Designing a nanobody against a CinA family protein

The target is a CinA family protein from Terrimonas ferruginea: MINANLLNPIRDHLIQEQETLAVAESVTSGLLQFMFSQVDEASRFYEGGITVYNLQQKIRQLAVDPVHARQTNCVSEKVAEQMAKHVARLFGSNWGIGITGYASPVPEGNNKVYAYLAIAHGKEICYKGRLEAPEENAMAANQNYYAKSALTKLLMCLEQVVS

The starting nanobody, numbered sequentially along its chain: QVQLQESGGGLVQPGGSLRLSCAASGLTSDRYIVGWFRQAPGKEREFVAMILWSSGLADYADSVKGRFTISRDNGKNTVYLQMDSLKPEDTAVYYCAARRPTGFLSDEAESFDSWGQGTQVTVSS

Predicted starting complex, target first:
């Protein structure tokens, strides 16, 4: 199992606290969903996820603010936060992950490769930030980097929760 | 009460290495975050690295990724910052800081509630 050193502790934390997780992806296109599905006992904590690959689907499925999303080509801290909070609401989970960004250079991103990641717990944002990736990397390498970063930040967030 | 004492600062040439230490006492939980910040003359304190005491998971400022490594030794209640490939831009007073678990993951200095006195690192030829 890829990233077992991150995924297994995440599972153990969530099962111990009797909490659940859902994910909303854009740039990672289901990679986080796949990773969580590979974990033994995933059904005890993983509610599922959704890939919202364009503006209309972010609005329709996750109620992302259409004016702001249009102005930022859906790549901003606010969009990631909305995706995280709203996917948790959509799936009825305690935790939500939202990630939106660019895996390769495109004019809309000024030919830079970056993504915004947010992690919600209940109504609060535990983590929000920007992930930078090299412009010369293959698209799949950047997508894997973003997914691994999300797992790392989630595990760090889980360790910060006071029981 | 958490008390933090830094050591290991000094003068080093560009490209050189230093290892900073932070002796920590009074940690009442294994869920504390311990980290390093730095302050160059005329600038605000900036985040360098942090480590979760319990798991050893670490996070870094973009400006130091690949050059600096934070680690801890729970047996000695000590956090280390290994600084490699040092540049003149790394010249600063380096502070160790700690904070209780808060349910948030923040690299902002104001989220840290205990601070050491600082150790000077000077990178100059």

All structures and binding effects here are computed predictions, not measurements.

Problem: What happens when the nanobody's CDR2 loop takes the substitution aspartate 59 to arginine?

Solution: It is predicted to diminish binding sharply, so the starting design remains the reference for comparison. Asp59 forms a salt bridge with target Lys153 and rests against target Met156, whereas the arginine design has no reliable placement. Setting a positive charge opposite lysine probably turns attraction into repulsion.

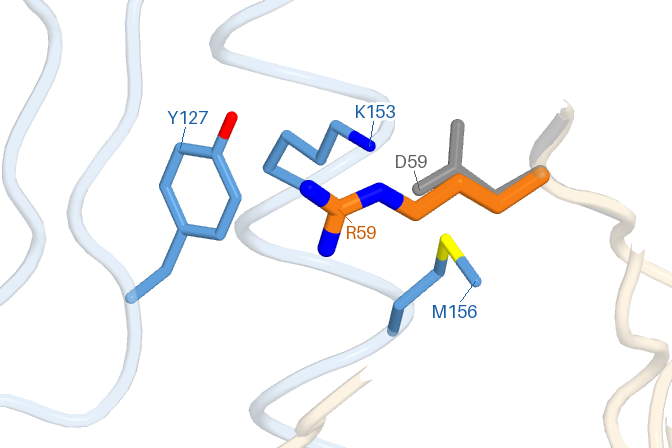
Aspartate 59 (gray) to arginine (orange), overlaid on the reference pose, with target Tyr127, Lys153 and Met156 (blue). The close-ups each come from a single predicted structure, whose polar contacts are dashed; the discussion ignores those that don't recur across predictions.

Problem: How do arginine 99 to proline and leucine 105 to asparagine, both in CDR3, fare?

Solution: They are expected to hurt badly and are dropped. Arg99 only grazes target Gln160, but Leu105 shares a backbone hydrogen bond with target Cys126 and nestles among target Tyr127, Lys153, Met156 and Cys157. No trustworthy complex emerges afterward. Polar asparagine may suit this largely hydrophobic patch poorly, or proline may distort the loop.

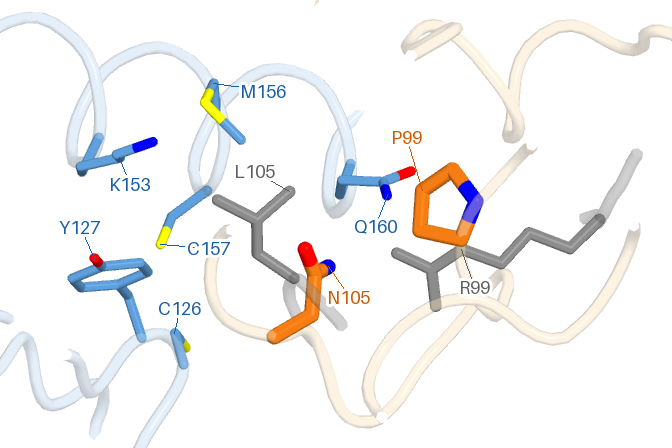
Arginine 99 to proline and leucine 105 to asparagine, with target Cys126, Tyr127, Met156 and Gln160.

Problem: Does aspartate 107 to glutamate in CDR3 matter?

Solution: The prediction is essentially unchanged, and the reference stays. Asp107 has no lasting target contact, while the longer glutamate reaches target Lys153 to form a salt bridge. The cost of desolvating and ordering the side chain may cancel the gain.

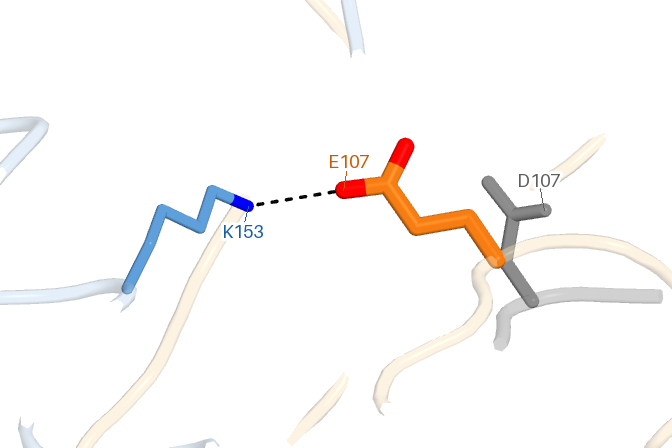
Aspartate 107 to glutamate, with target Lys153.

Problem: What does serine 54 to arginine do in CDR2?

Solution: It is predicted to boost binding, and this design becomes the reference. Serine scarcely reaches target Glu159, whereas arginine lies against it, although nanobody Asp59 loses contact with target Met156. Greater reach and a complementary charge plausibly help, even without a modelled salt bridge.

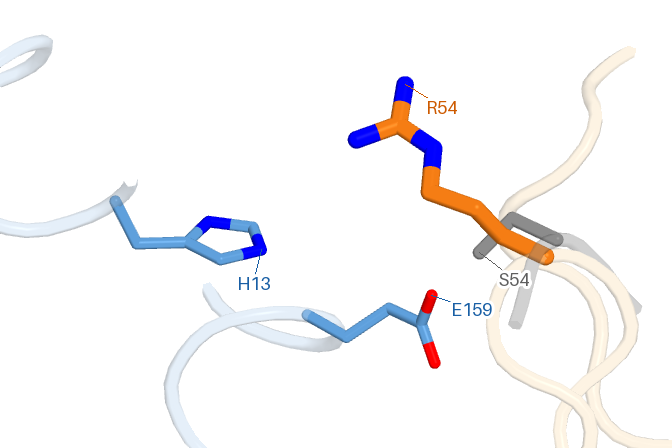
Serine 54 to arginine, with target His13 and Glu159.

Problem: What follows from isoleucine 33 to phenylalanine in CDR1, with serine 55 to glycine in CDR2?

Solution: The design comes out behind in the prediction and is set aside. Phe33 keeps isoleucine's contact with target Gln160 and adds target Met156, which nanobody Leu52 stops touching. Gly55 gives up serine's hydrogen bonds to target Glu159. These losses may outweigh a new salt bridge from nanobody Arg54 to Glu159 and a hydrogen bond from nanobody Arg99 to Gln160.

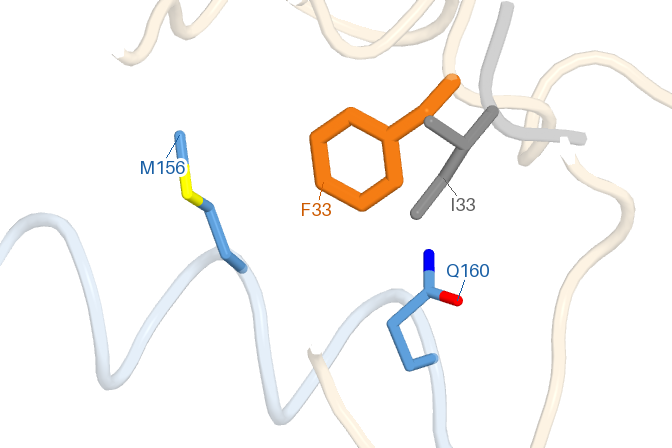
Isoleucine 33 to phenylalanine, with target Met156 and Gln160.

Problem: What about serine 55 to lysine, with proline 101 to arginine in CDR3?

Solution: The pair is expected to hurt greatly and is not kept. In the reference, Ser55 hydrogen-bonds to target Glu159, and Pro101 sits against target Gln160 and Val162. The new design cannot be placed with confidence, and either long, positive side chain could be responsible.

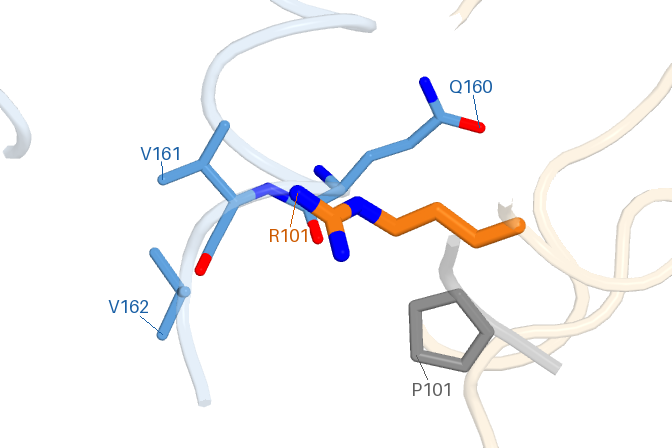
Proline 101 to arginine, with target Gln160, Val161 and Val162.

Problem: How does proline 101 to arginine fare alone?

Solution: It falls far behind the reference in the prediction and is discarded. Again no dependable pose forms, so this substitution suffices to do the damage. Flexible, charged arginine may be a poor replacement for a nonpolar ring beside target Gln160 and Val162.

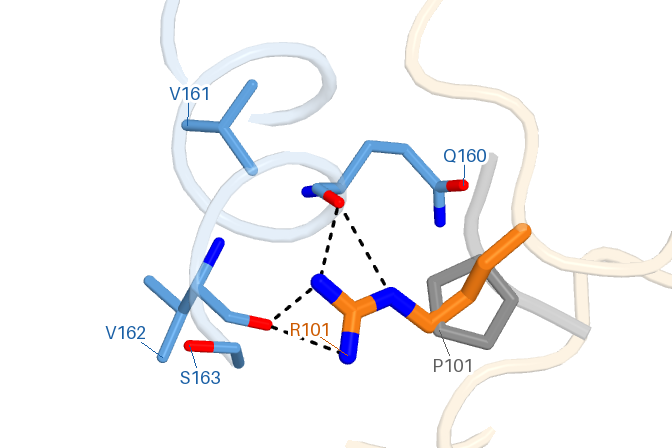
Proline 101 to arginine, with target Gln160 through Ser163.

Problem: What results from proline 101 to phenylalanine plus glycine 103 to arginine?

Solution: The pair is predicted to boost binding greatly and gives the next reference. Phe101 lies against target Glu159 and Gln160, leaving proline's contact with Val162. Arg103 loses glycine's backbone hydrogen bond to Gln160 and only brushes target Glu124, Cys126 and Val161. Nanobody Met50 and Asp59 gain contact with target Met156, and Asp59 also with target Thr152, while nanobody Arg31 loses hydrogen bonds and Arg54 leaves Glu159. The aromatic ring and resettled CDR2 may explain the gain, but neither substitution can be credited alone.

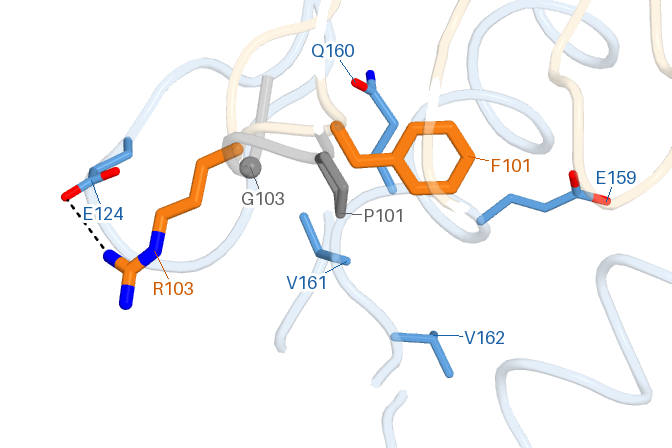
Proline 101 to phenylalanine and glycine 103 to arginine, with target Glu124 and Glu159 through Val162.

Problem: Where do leucine 57 to methionine in CDR2 and phenylalanine 101 to histidine lead?

Solution: They are predicted to diminish binding steeply, and the reference stands. Met57 keeps leucine's contacts with target Leu155 and Met156 and adds Thr152, which nanobody Asp59 loses. His101 still touches target Glu159 and Gln160 and hydrogen-bonds to the Glu159 backbone. These contacts do not explain the drop.

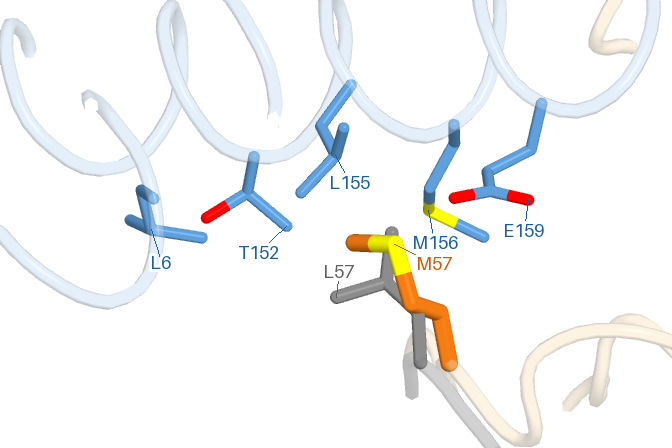
Leucine 57 to methionine, with target Thr152, Leu155 and Met156.

Problem: What is the effect of arginine 99 to aspartate with leucine 105 to phenylalanine?

Solution: The pair is expected to hurt and is left out. Asp99 loses arginine's faint touch on target Gln160. Phe105 retains leucine's contacts and adds a backbone hydrogen bond to target Lys128, but nanobody Asp59 leaves target Met156, and nanobody Asp62 trades target Glu132 for other partners. The bulkier ring or the charge reversal may shift the overall fit.

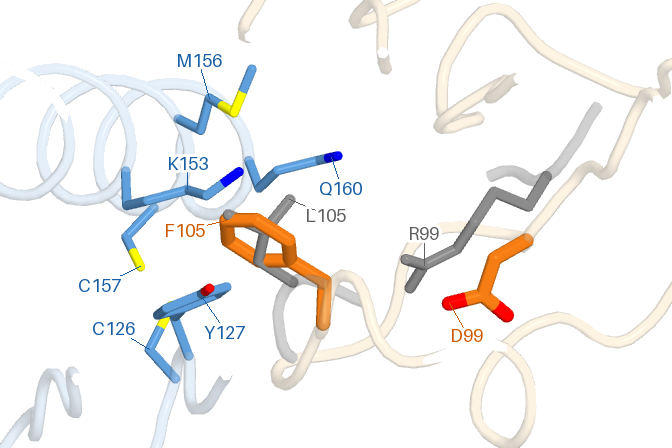
Arginine 99 to aspartate and leucine 105 to phenylalanine, with target Cys126, Tyr127, Met156 and Gln160.

Problem: How do aspartate 59 to tyrosine and phenylalanine 101 to asparagine perform?

Solution: The design comes out far behind in the prediction and is dropped. It has no convincing pose. It removes both the charge that pairs with target Lys153 and the ring against target Glu159 and Gln160, and either loss might be decisive.

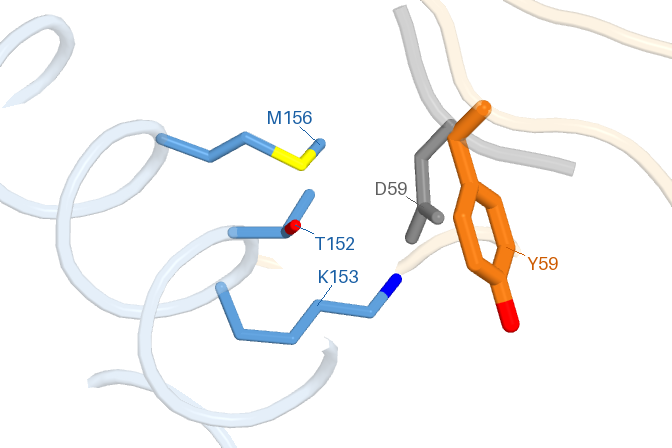
Aspartate 59 to tyrosine, with target Thr152, Lys153 and Met156.

Problem: What comes of leucine 57 to threonine with threonine 102 to serine in CDR3?

Solution: The pair is expected to help and joins the reference. Thr57 keeps contact with target Leu155, gives up Met156 and hydrogen-bonds to Glu159. Ser102 preserves a backbone hydrogen bond to target Gln160, and nanobody Lys65 gains a hydrogen bond to target Ser149. Threonine's methyl and hydroxyl may suit this partly nonpolar, partly acidic spot, though its effect is not isolated.

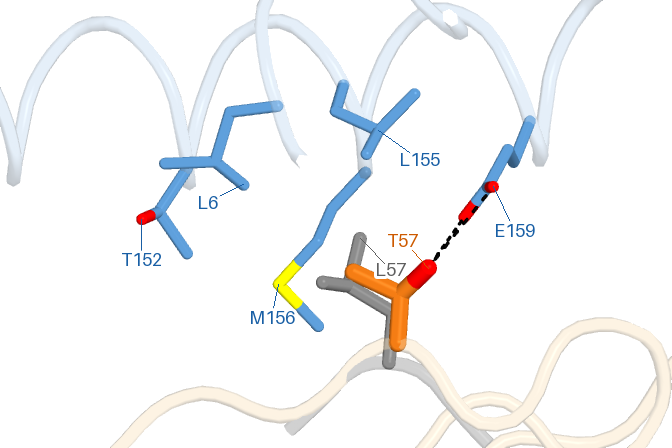
Leucine 57 to threonine, with target Leu155, Met156 and Glu159.

Problem: What happens with isoleucine 33 to leucine and, in CDR2, leucine 52 to proline?

Solution: They are predicted to diminish binding severely and are rejected. Ile33 touches target Gln160, and Leu52 spans target Met156 and Glu159, but the new design finds no reliable position. Proline may disrupt the CDR2 backbone, although Leu33 could contribute.

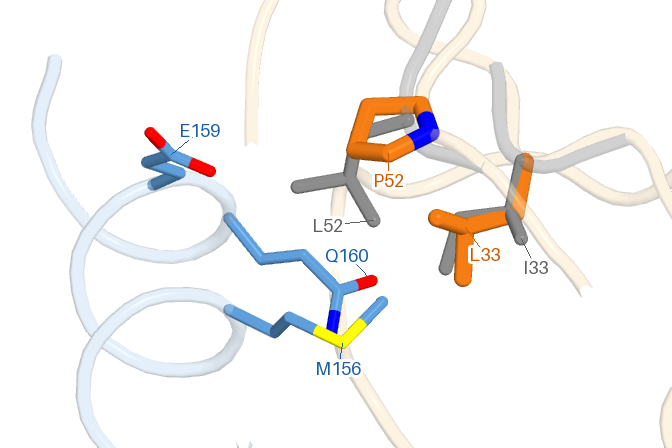
Isoleucine 33 to leucine and leucine 52 to proline, overlaid on the reference pose, with target Met156, Glu159 and Gln160.

Problem: How do isoleucine 33 to threonine and serine 102 to asparagine compare with the reference?

Solution: They come out about level in the prediction and are not adopted. Thr33 replaces packing against target Gln160 with a hydrogen bond, while Asn102 loses its backbone bond to that residue. Nanobody Arg103 gains a salt bridge to target Glu124, but nanobody Phe104 leaves target Ile125 and Cys126. Gains and losses appear to balance.

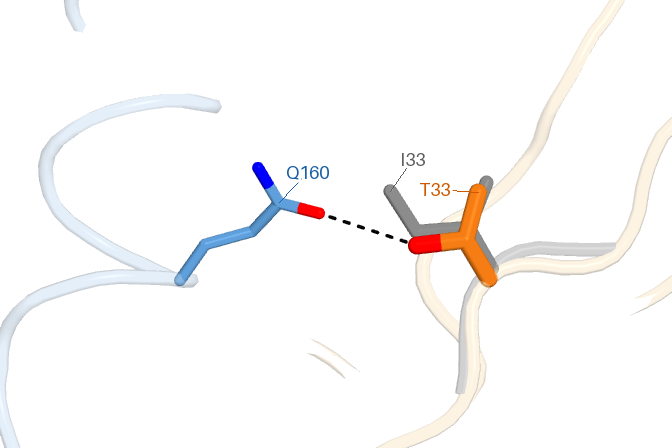
Isoleucine 33 to threonine, with target Gln160.

Problem: What about isoleucine 33 to serine with phenylalanine 104 to arginine in CDR3?

Solution: Predicted binding hardly moves, so the reference is retained. Ser33 hydrogen-bonds to target Gln160 as nanobody Ser102 lets go of it. Arg104 gives up phenylalanine's contacts with target Ile125, Cys126 and Lys128 and sits near that lysine's like charge. New contacts from nanobody Leu52 and Thr57 to target Gln160 and Met156, respectively, may compensate.

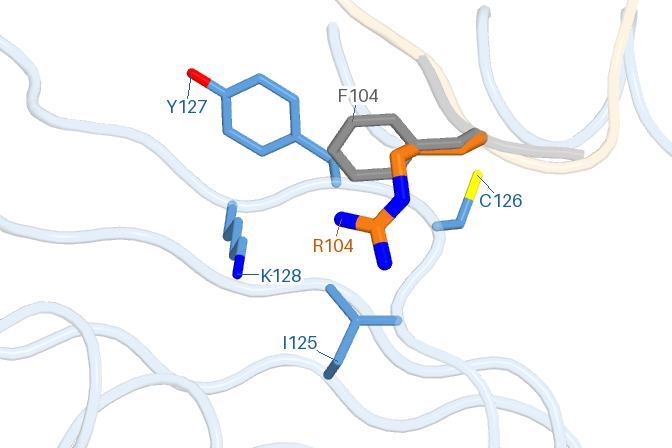
Phenylalanine 104 to arginine, with target Ile125 through Lys128.

The best design carries Arg54, Thr57, Phe101, Ser102 and Arg103, and comes out far ahead of the start in the prediction: QVQLQESGGGLVQPGGSLRLSCAASGLTSDRYIVGWFRQAPGKEREFVAMILWRSGTADYADSVKGRFTISRDNGKNTVYLQMDSLKPEDTAVYYCAARRFSRFLSDEAESFDSWGQGTQVTVSS

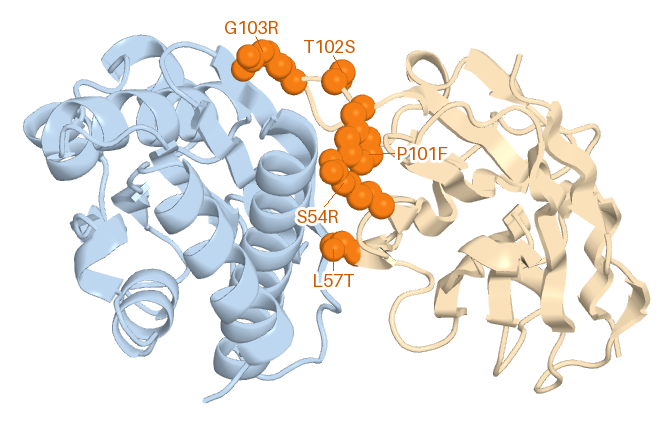
The final complex, with the target pale blue, the nanobody pale orange and substituted side chains as orange spheres.

The predictions favor a nanobody that covers the target helix from Tyr145 to Val161 and the strand around Cys126. In CDR3, they favor aliphatic Leu105 between helix and strand, and a nonpolar ring at 101 against target Gln160, best seen as phenylalanine alongside Arg103. In CDR2, they favor acidic Asp59 opposite target Lys153, hydrophobic Met50 and Leu52 against target Met156, small hydroxyl side chains at 55 and 57 for target Glu159, and arginine at 54. Framework Asp62 and Lys65 add hydrogen bonds around target Tyr145.

Nanobody positions 33, 102, 104 and 107 appear to tolerate some change. The predictions argue against arginine at 59 or 101 and, from paired substitutions only, against proline at 52 or 99, polar replacements for Phe101, and replacing Ser55 or Leu105. An extra contact alone does not ensure better predicted binding.